Editing a minibinder against a four-helix bundle protein from Posidoniimonas

A tryptophan sits in the middle of this site, with a methionine beside it and a run of arginines along a neighbouring helix. The target is a four-helix bundle protein from Posidoniimonas, possibly one domain of a larger chain, and the binder is a 63-residue pair of helices. Every structure and outcome here is computed, and nothing has been measured.

Target sequence: MANSSKGYRRLDAWQSSMKLVGAVREISRTLPDDDRKKLTKRMQRISATVPRTLARGFGRGGKEYRQYVLDARESLSELESQMQAAVRLGYLRADQASAAGRSARDTASRLNCLAMSLELS

Starting binder: MVTFEELRKAFRKFAKALVEYYKAKAEHKRGKVSSEEVEEAKRKLRAAGREYLKILEEWIAQL

The two are predicted to dock like this:
Amino acid sequence: MANSSKGYRRLDAWQSSMKLVGAVREISRTLPDDDRKKLTKRMQRISATVPRTLARGFGRGGKEYRQYVLDARESLSELESQMQAAVRLGYLRADQASAAGRSARDTASRLNCLAMSLELS
Amino acid sequence: MVTFEELRKAFRKFAKALVEYYKAKAEHKRGKVSSEEVEEAKRKLRAAGREYLKILEEWIAQL
């Protein structure tokens, strides 16, 4: 198989974003309180926009796809901000958000690298 | 009602179709497969992508 690093980076970022959706879903599944569940349902919606945006960009040229990557990164930043606020305000313990936080950081790293690689062509 | 497992299945099908499309393109450059095989892989990729996005949107709507 030809080694297209651009194709594998898109797949890797997208795979990472789906793991993130799963990790955020696990937070909601374990919460006993309706108010906390509503908060994490919003987080689930935001987390799902990341793989949705990346998937809508598949098949685009690198220049066009880069904008999809930047849009996905923005959604991820919103999710990270909401998770951090939820922990700071006491709606979640840090350990409850730990796996999703690691997945978010991994996805952010992959999106940043992908965006940089698409800019450099 | 769409389950998260159904979403993961659609994701895996779309990912597999993406790998197969890139593989077909590489083999076509090597003269190993026809242009028609590349186009068939592309059609399967588009179909899997539409299905994945449909299922993802339904899953989001149920939250």
């Amino acid at each position: 198989m030809a080694n297209s690093s651009k194709g594998y980076r898109r797949l890797d970022a997208w795979q990472s974003s789906m793991k993130l959706v799963g990790a955020v879903r696990e937070i909601s599944r374990t919460l006993p309180d309706d108010d906390r569940k509503k908060l994490t349902k919003r987080m689930q919606r935001i987390s799902a926009t990341v793989p949705r945006t990346l998937a809508r960009g598949f098949g685009r040229g690198g220049k066009e796809y880069r904008q999809y990557v930047l849009d996905a990164r923005e959604s991820l930043s919103e999710l990270e901000s909401q998770m951090q606020a939820a922990v700071r305000l006491g709606y979640l313990r840090a350990d409850q958000a730990s796996a999703a936080g690691r997945s978010a950081r991994d996805t952010a790293s992959r999106l940043n690298c992908l965006a940089m690689s698409l800019e450099l062509s | 009602m769409v389950t998260f497992e159904e979403l993961r299945k659609a994701f895996r099908k779309f990912a597999k179709a993406l790998v197969e499309y890139y593989k077909a393109k590489a083999e076509h450059k090597r003269g190993k497969v026809s242009s028609e095989e590349v186009e068939e892989a592309k059609r399967k990729l588009r179909a899997a992508g539409r299905e994945y996005l449909k299922i993802l949107e339904e899953w989001i709507a149920q939250l």

The binder's first helix lays Phe4, Leu7, Phe11 and Phe14 along the target surface running from Arg25 past Met18 to Trp14. Its second helix hydrogen bonds to target Trp14 through Tyr52 and meets target Arg52 and Arg56 with Leu53 and Glu57. Each design is made from, and compared with, the best so far, which I call the reference. Edited residues always belong to the binder.

The first design changes Phe11 to Tyr and Leu53 to Lys, and the predicted binding call is a large loss. In the reference, Phe11 rests on target Trp14, Gln15 and Met18, and Leu53 lies against target Arg52 and Arg56. The variant cannot be placed reliably. A lysine beside those arginines suggests charge repulsion, though the pair does not separate the edits.

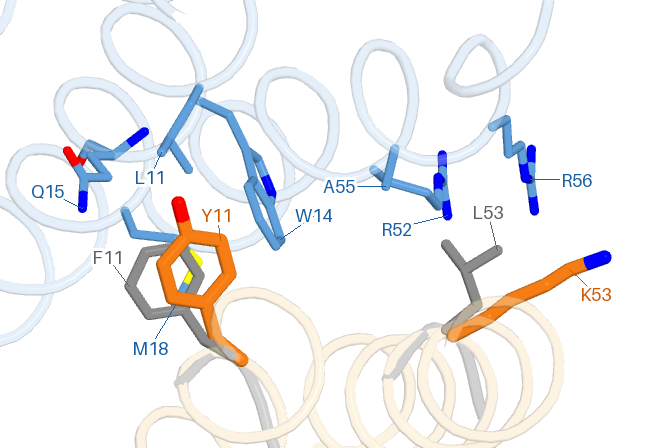
Phe11 to Tyr and Leu53 to Lys, overlaid on the reference pose, with old side chains gray, new ones orange and target residues, including Trp14, Met18, Arg52 and Arg56, blue. Here and below, any dashes link polar atoms that lie close in one sampled model; the text counts only contacts that most of the models share.

The short version for Phe4 to Asn with Leu63 to Ile is that much worse binding is expected. Phe4 covers target Val21, Gly22 and Arg25, while the terminal Leu63 leans on target Gln44 and Arg45, with a backbone hydrogen bond to the latter. No dependable pose emerges. Asparagine would give up a broad nonpolar contact, and isoleucine's branching may suit the terminus poorly.

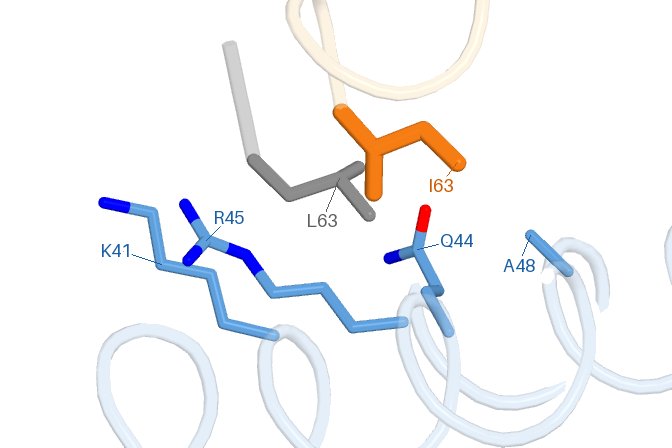
Leu63 to Ile, beside target Lys41, Gln44, Arg45 and Ala48.

For Phe11 to Leu with Leu56 to Trp, the model returns severely impaired binding. The reference has Phe11 over target Trp14, Gln15 and Met18, and Leu56 against target Arg52; the variant's position is uncertain. Shrinking one central side chain while enlarging another could spoil the fit at either spot.

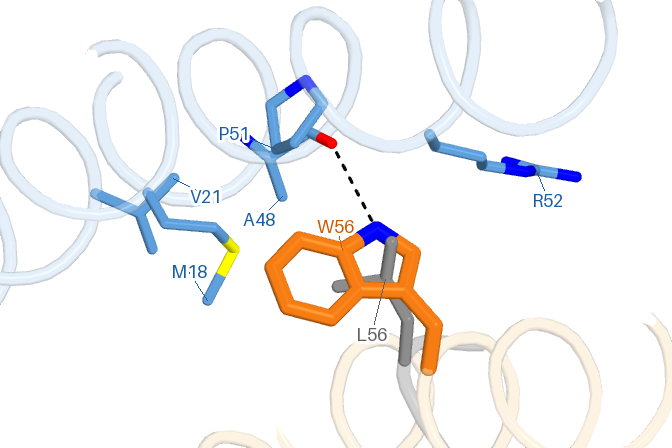
Leu56 to Trp, among target Met18, Val21, Ala48, Pro51 and Arg52.

Set Ile60 to Tyr and Leu63 to Tyr against the reference, and the predicted advantage goes to the reference by a wide margin. Ile60 normally fits against target Ala48 and Arg52, and Leu63 against target Gln44 and Arg45. With no trustworthy complex to inspect, I can only infer that the rings are too bulky for this stretch.

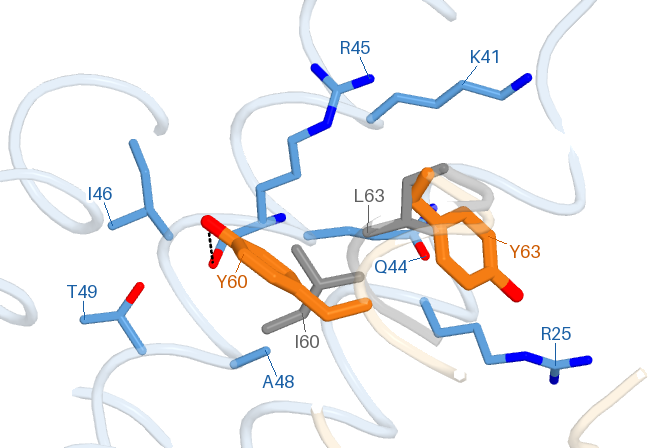
Ile60 to Tyr and Leu63 to Tyr, near target Gln44, Arg45, Ala48 and Thr49.

Compared with the reference, the binder carrying Tyr52 to Ile and Leu53 to Trp shows a large loss of predicted affinity. Ile52 still touches target Trp14 but lacks tyrosine's hydrogen bond to it and its reach to target Met18 and Ala55. Trp53 lies on the same arginines as leucine. Elsewhere, binder Trp59 gains target Ala48, but binder Phe4 loses target Val21 and binder Glu57 its salt bridge to target Arg56. Thinner central packing and a disturbed arginine patch may each contribute.

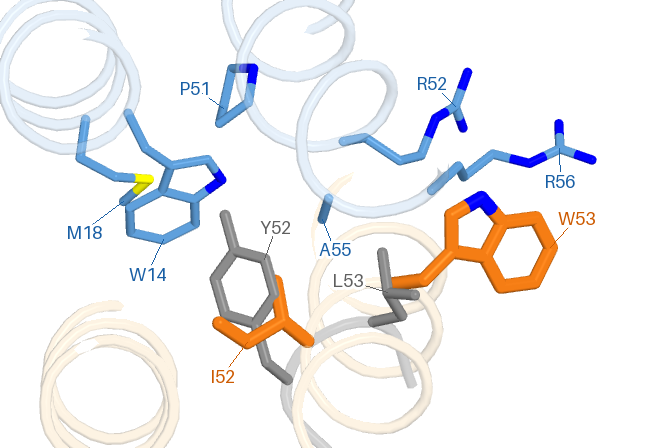
Tyr52 to Ile and Leu53 to Trp, facing target Trp14, Met18, Arg52 and Arg56.

The model estimates that Phe11 to Tyr with Tyr22 to Leu boosts binding. Tyr11 keeps the ring's contacts with target Trp14, Gln15 and Met18. Where Tyr22 met only target Gly7, Leu22 also meets target Tyr8, so the smaller side chain may nestle better, though either edit could be responsible. Both carry forward into the new reference. Since Tyr11 is acceptable here, Lys53 becomes the likelier cause of the first design's loss.

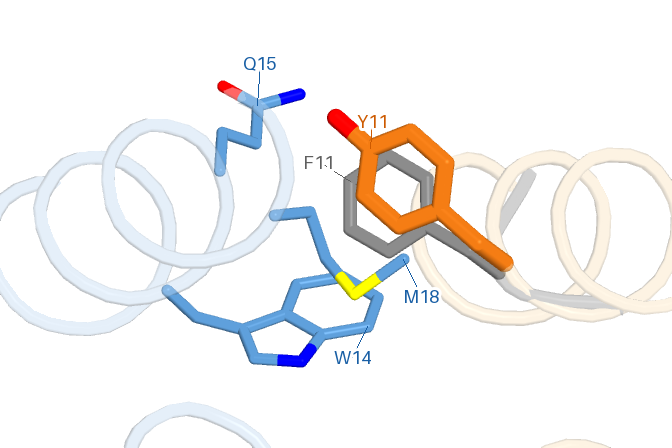
Phe11 to Tyr, against target Trp14, Gln15 and Met18.

For Phe4 to Ile with Val19 to Ala, the computed binding call is a large loss. Val19 only grazes target Tyr8 and Leu11, whereas Phe4 spreads across target Val21, Gly22 and Arg25. The variant has no reliable placement. Glycine leaves a shallow hollow on a helix, and I suspect a flat ring covers it better than isoleucine or asparagine can.

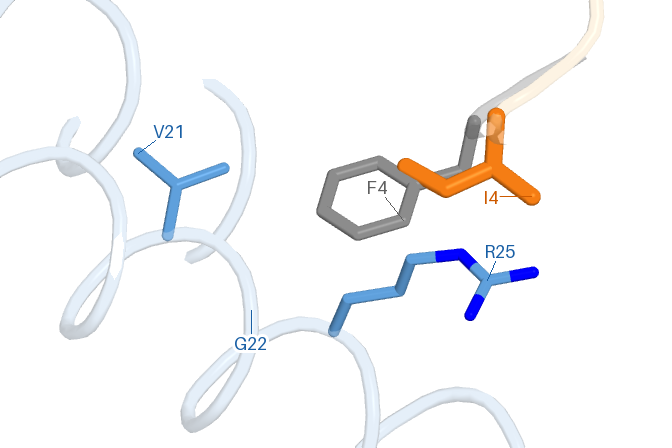
Phe4 to Ile, overlaid on the reference pose beside target Val21, Gly22 and Arg25.

Leu18 to Phe with Tyr52 to Phe, in short, is expected to leave binding about the same. Phe18 keeps leucine's contacts with target Leu11 and Phe58 and adds target Arg10. Phe52 loses the hydrogen bond but still covers target Trp14, Met18 and Ala55. Other contacts shift: binder Tyr11 gains a hydrogen bond to the backbone of target Gln15, for instance, while binder Ala15 leaves target Trp14. The ring at binder position 52 may matter more than its hydroxyl, unless the edits offset each other. Neither is kept.

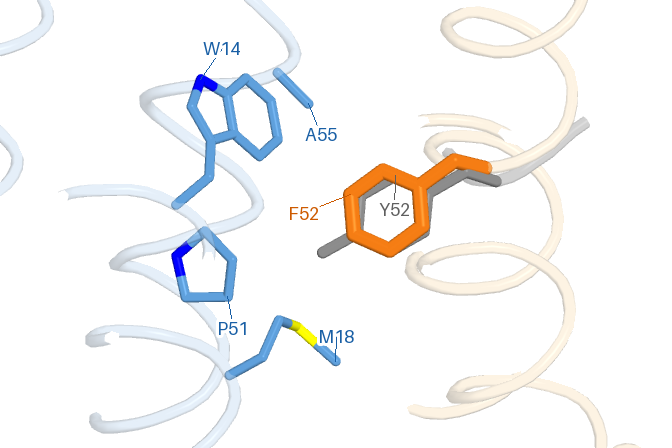
Tyr52 to Phe, with target Trp14, Met18, Pro51 and Ala55.

With Lys25 to Tyr and Leu56 to Trp, modelled binding is badly impaired. Tyr25 settles on target Met1, which lysine only brushed. Trp56 trades leucine's contact with target Arg52 for target Met18, Val21, Ala48 and Pro51, and binder Leu7 loses its hold on that methionine. The indole may be wedging into space its neighbours need, which would also fit the earlier Trp56 design. Touching more of the target need not mean fitting it better.

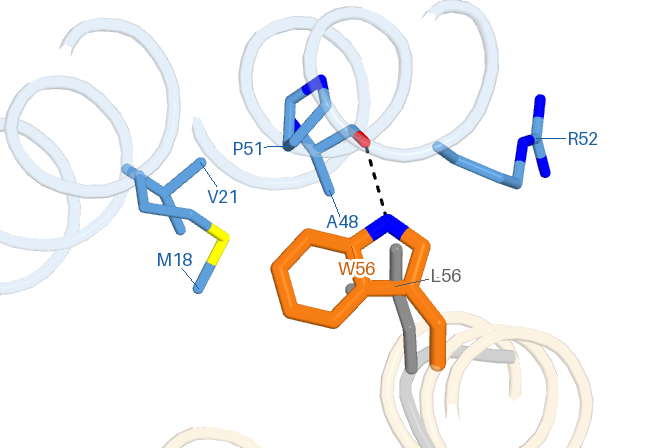
Leu56 to Trp, shown with target Met18, Val21, Ala48, Pro51 and Arg52.

Between the reference and a design with Phe14 to Met and Glu57 to Lys, the prediction strongly favors the reference. Binder Phe14 sits in an aromatic cluster with target Trp14 and Phe58, and Glu57 forms salt bridges with target Arg52 and Arg56. The new contacts cannot be read with confidence. Reversing the charge should be costly, and a flexible methionine may also be a poor substitute for the ring.

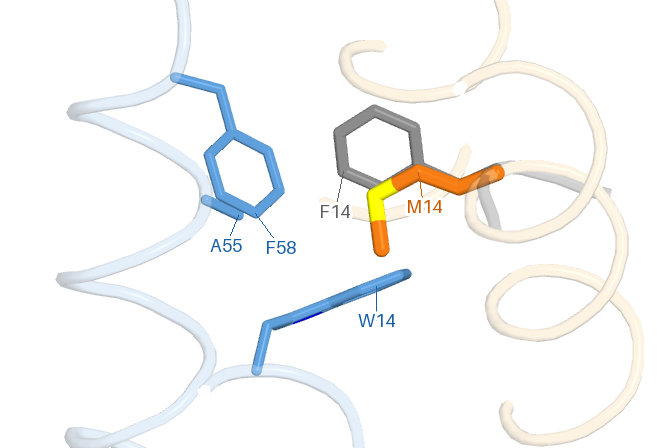
Phe14 to Met, overlaid on the reference pose with target Trp14, Ala55 and Phe58.

Relative to the reference, the binder carrying Lys23 to Ile and Glu57 to Asn shows essentially no change in predicted affinity. Lys23 hardly reaches target Tyr8, and Ile23 makes no lasting contact. Asn57 replaces the salt bridges with a hydrogen bond to target Arg52. A neutral polar group apparently serves here, so the negative charge looks dispensable. The reference stays.

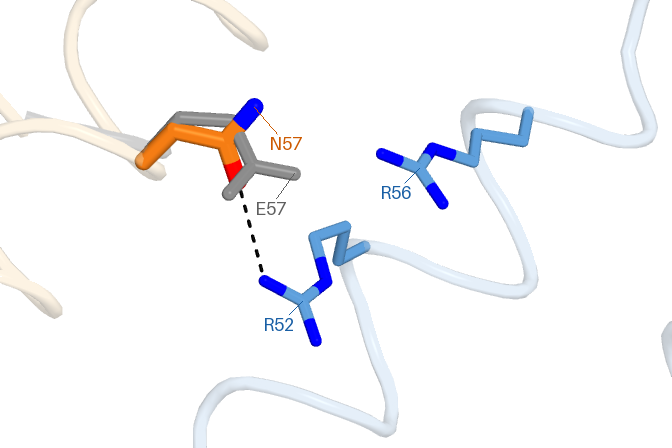
Glu57 to Asn, opposite target Arg52 and Arg56.

By the model's estimate, Tyr11 to Trp with Leu18 to Phe strengthens binding. Trp11 retains the packing on target Trp14, Gln15 and Met18 and adds a hydrogen bond to that glutamine; an indole offers both a wider face and an NH donor. Phe18 touches target Leu11 and Phe58, as leucine did. Phe18 has already appeared in a tie, so I lean toward Trp11 as the cause, but neither is tested alone. Both enter the reference.

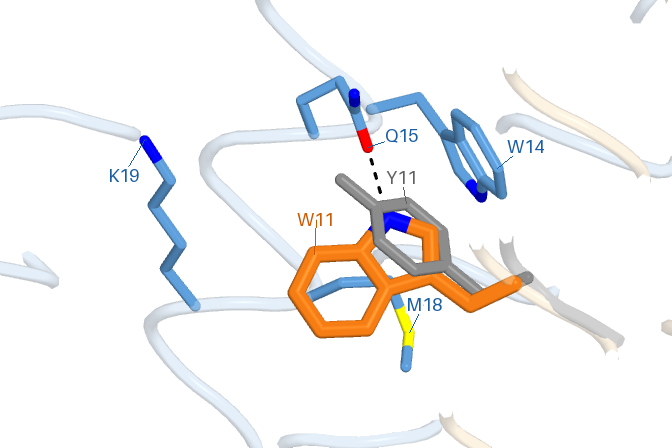
Tyr11 to Trp, beside target Trp14, Gln15, Met18 and Lys19.

The call on Ala15 to Tyr with Leu53 to Phe is a large predicted loss of binding. Ala15 sits against target Trp14, and Leu53 now touches target Arg52, Ala55 and Arg56. No convincing pose is found. Both edits put rings where smaller side chains already reach the target, so crowding is plausible.

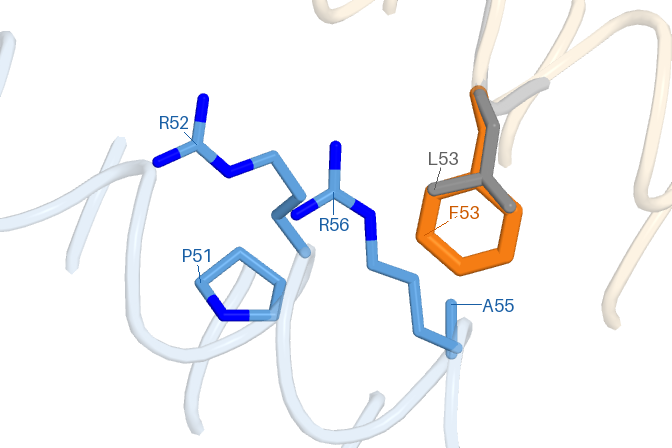
Leu53 to Phe, overlaid on the reference pose near target Pro51, Arg52, Ala55 and Arg56.

For Trp11 to Tyr with Gly49 to Phe, the brief answer is much worse predicted binding. The first edit removes the indole that hydrogen bonds to target Gln15, and the second adds bulk where glycine makes no consistent contact. The pose is unresolved. Tyr11 served in an earlier reference, so I suspect Phe49 accounts for most of the drop.

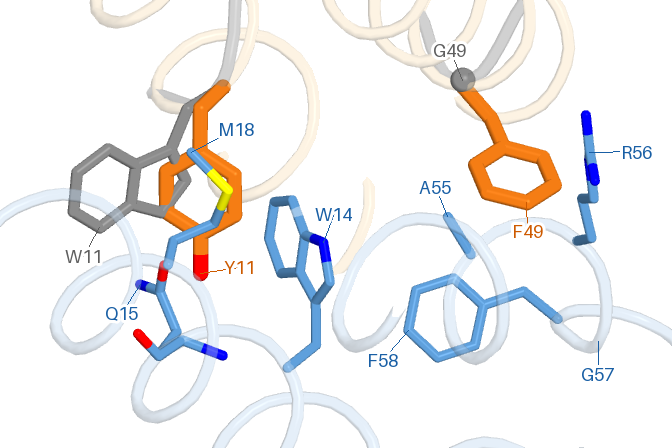
Trp11 to Tyr and Gly49 to Phe, overlaid on the reference pose with target Trp14, Gln15, Met18, Ala55 and Phe58.

Given Glu39 to Lys and Gly49 to Phe, the model reports greatly impaired binding. Neither original residue holds a steady contact with the target, and the variant cannot be positioned with confidence, so contacts do not explain this. Phe49 is shared with the previous design, however, which suggests that glycine leaves clearance the target needs near its Ala55 and Phe58.

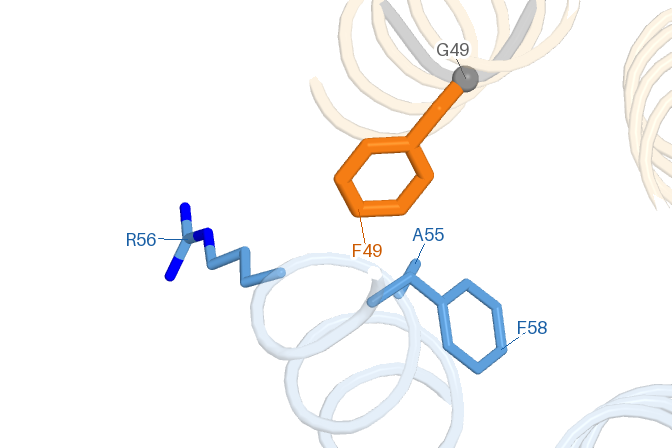
Gly49 to Phe, overlaid on the reference pose beside target Ala55, Arg56 and Phe58.

Weighing Ala15 to Tyr and Val19 to Ile against the reference, the computed advantage lies with the reference. Tyr15 extends alanine's contact with target Trp14 to target Leu11 and Gln15, and Ile19 rests on target Tyr8 and Leu11, which valine only skimmed. These added contacts do not explain a loss, although the extra bulk could strain the fit.

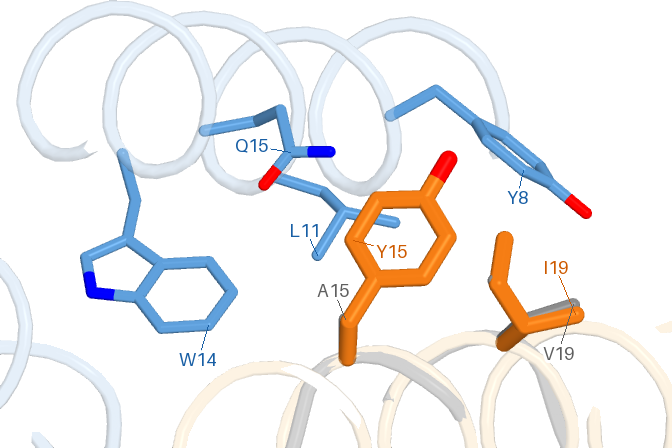
Ala15 to Tyr and Val19 to Ile, facing target Tyr8, Leu11, Trp14 and Gln15.

Next to the reference, the binder with Phe14 to Tyr and Leu22 to Phe shows a steep fall in predicted affinity. It also adopts a different pose. Binder residue 14 leaves target Trp14 and Phe58 for target Leu39 and a hydrogen bond to target Arg42, while binder residue 22 moves from target Gly7 and Tyr8 to target Arg36. Perhaps the original site cannot accommodate the added hydroxyl, but the edits are not separated.

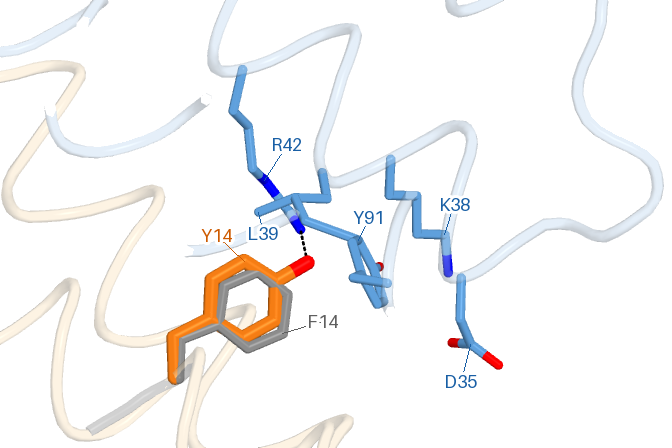
Phe14 to Tyr, with the reference binder laid onto the variant's pose near target Asp35, Lys38, Leu39, Arg42 and Tyr91.

The model estimates that Leu22 to Ile with Tyr52 to Ile diminishes binding. Ile22 keeps the contacts with target Gly7 and Tyr8. Ile52 again touches only target Trp14, giving up the hydrogen bond and target Met18 and Ala55. Its neighbours readjust, with binder Leu56 reaching target Met18, binder Leu53 leaving target Ala55, and binder Trp59 shifting from target Val21 to Arg25. Both Ile52 designs lose while the Phe52 design ties, which argues for a ring here.

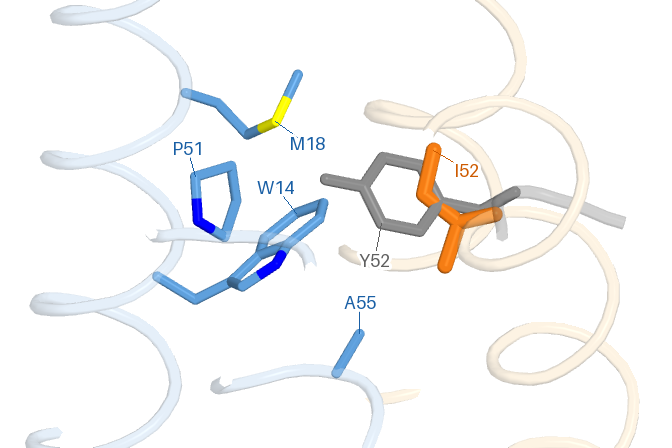
Tyr52 to Ile, among target Trp14, Met18, Pro51 and Ala55.

For Phe4 to Glu with Leu63 to Asp, the predicted binding call is a heavy loss. In the reference, Phe4 lies on target Gly22 and Arg25, and Leu63 on target Gln44 and Arg45. Acids might seem natural partners for those arginines, yet no credible pose results. I infer that this end of the site depends on nonpolar packing, including against the arginines' aliphatic stems.

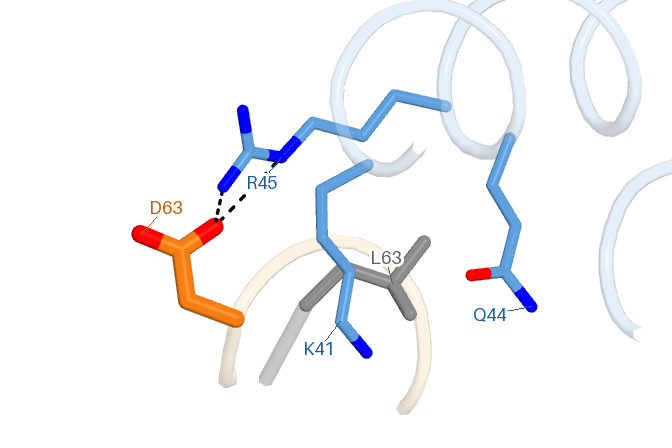
Leu63 to Asp, beside target Lys41, Gln44 and Arg45.

The best design overall differs from the start by Phe11 to Trp, Leu18 to Phe and Tyr22 to Leu. It is predicted to bind better than the starting binder, and its interface is modelled with confidence.

Final binder: MVTFEELRKAWRKFAKAFVEYLKAKAEHKRGKVSSEEVEEAKRKLRAAGREYLKILEEWIAQL

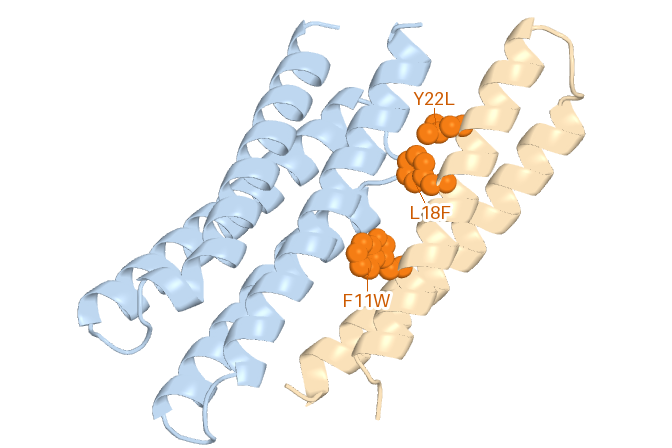
The whole final complex, with the target pale blue, the binder pale orange and the side chains that differ from the start as orange spheres.

The predictions favor a binder that surrounds target Trp14, Met18 and Phe58 with aromatic rings. On the binder, that means tryptophan at 11, able to hydrogen bond to target Gln15, phenylalanine at 14, and tyrosine or perhaps phenylalanine at 52. Around this centre they favor nonpolar side chains of matched size: binder Phe4 over target Gly22, Leu7 on target Met18, phenylalanine or leucine at 18, Leu22 by target Gly7 and Tyr8, and Trp59 on target Val21. Along the target's arginine-rich helix they favor binder Leu53, Leu56, Ile60 and Leu63, with an acidic or neutral hydrogen bond acceptor at 57.

Because the edits come in pairs, what to avoid at any one binder position remains an inference. The predictions lean against positive charge at 53 or 57, acids at 4 and 63, and loss of the ring at 4, 11, 14 or 52. They also favor keeping 15 and 49 small, and keeping bulky aromatics out of 53, 56, 60 and 63.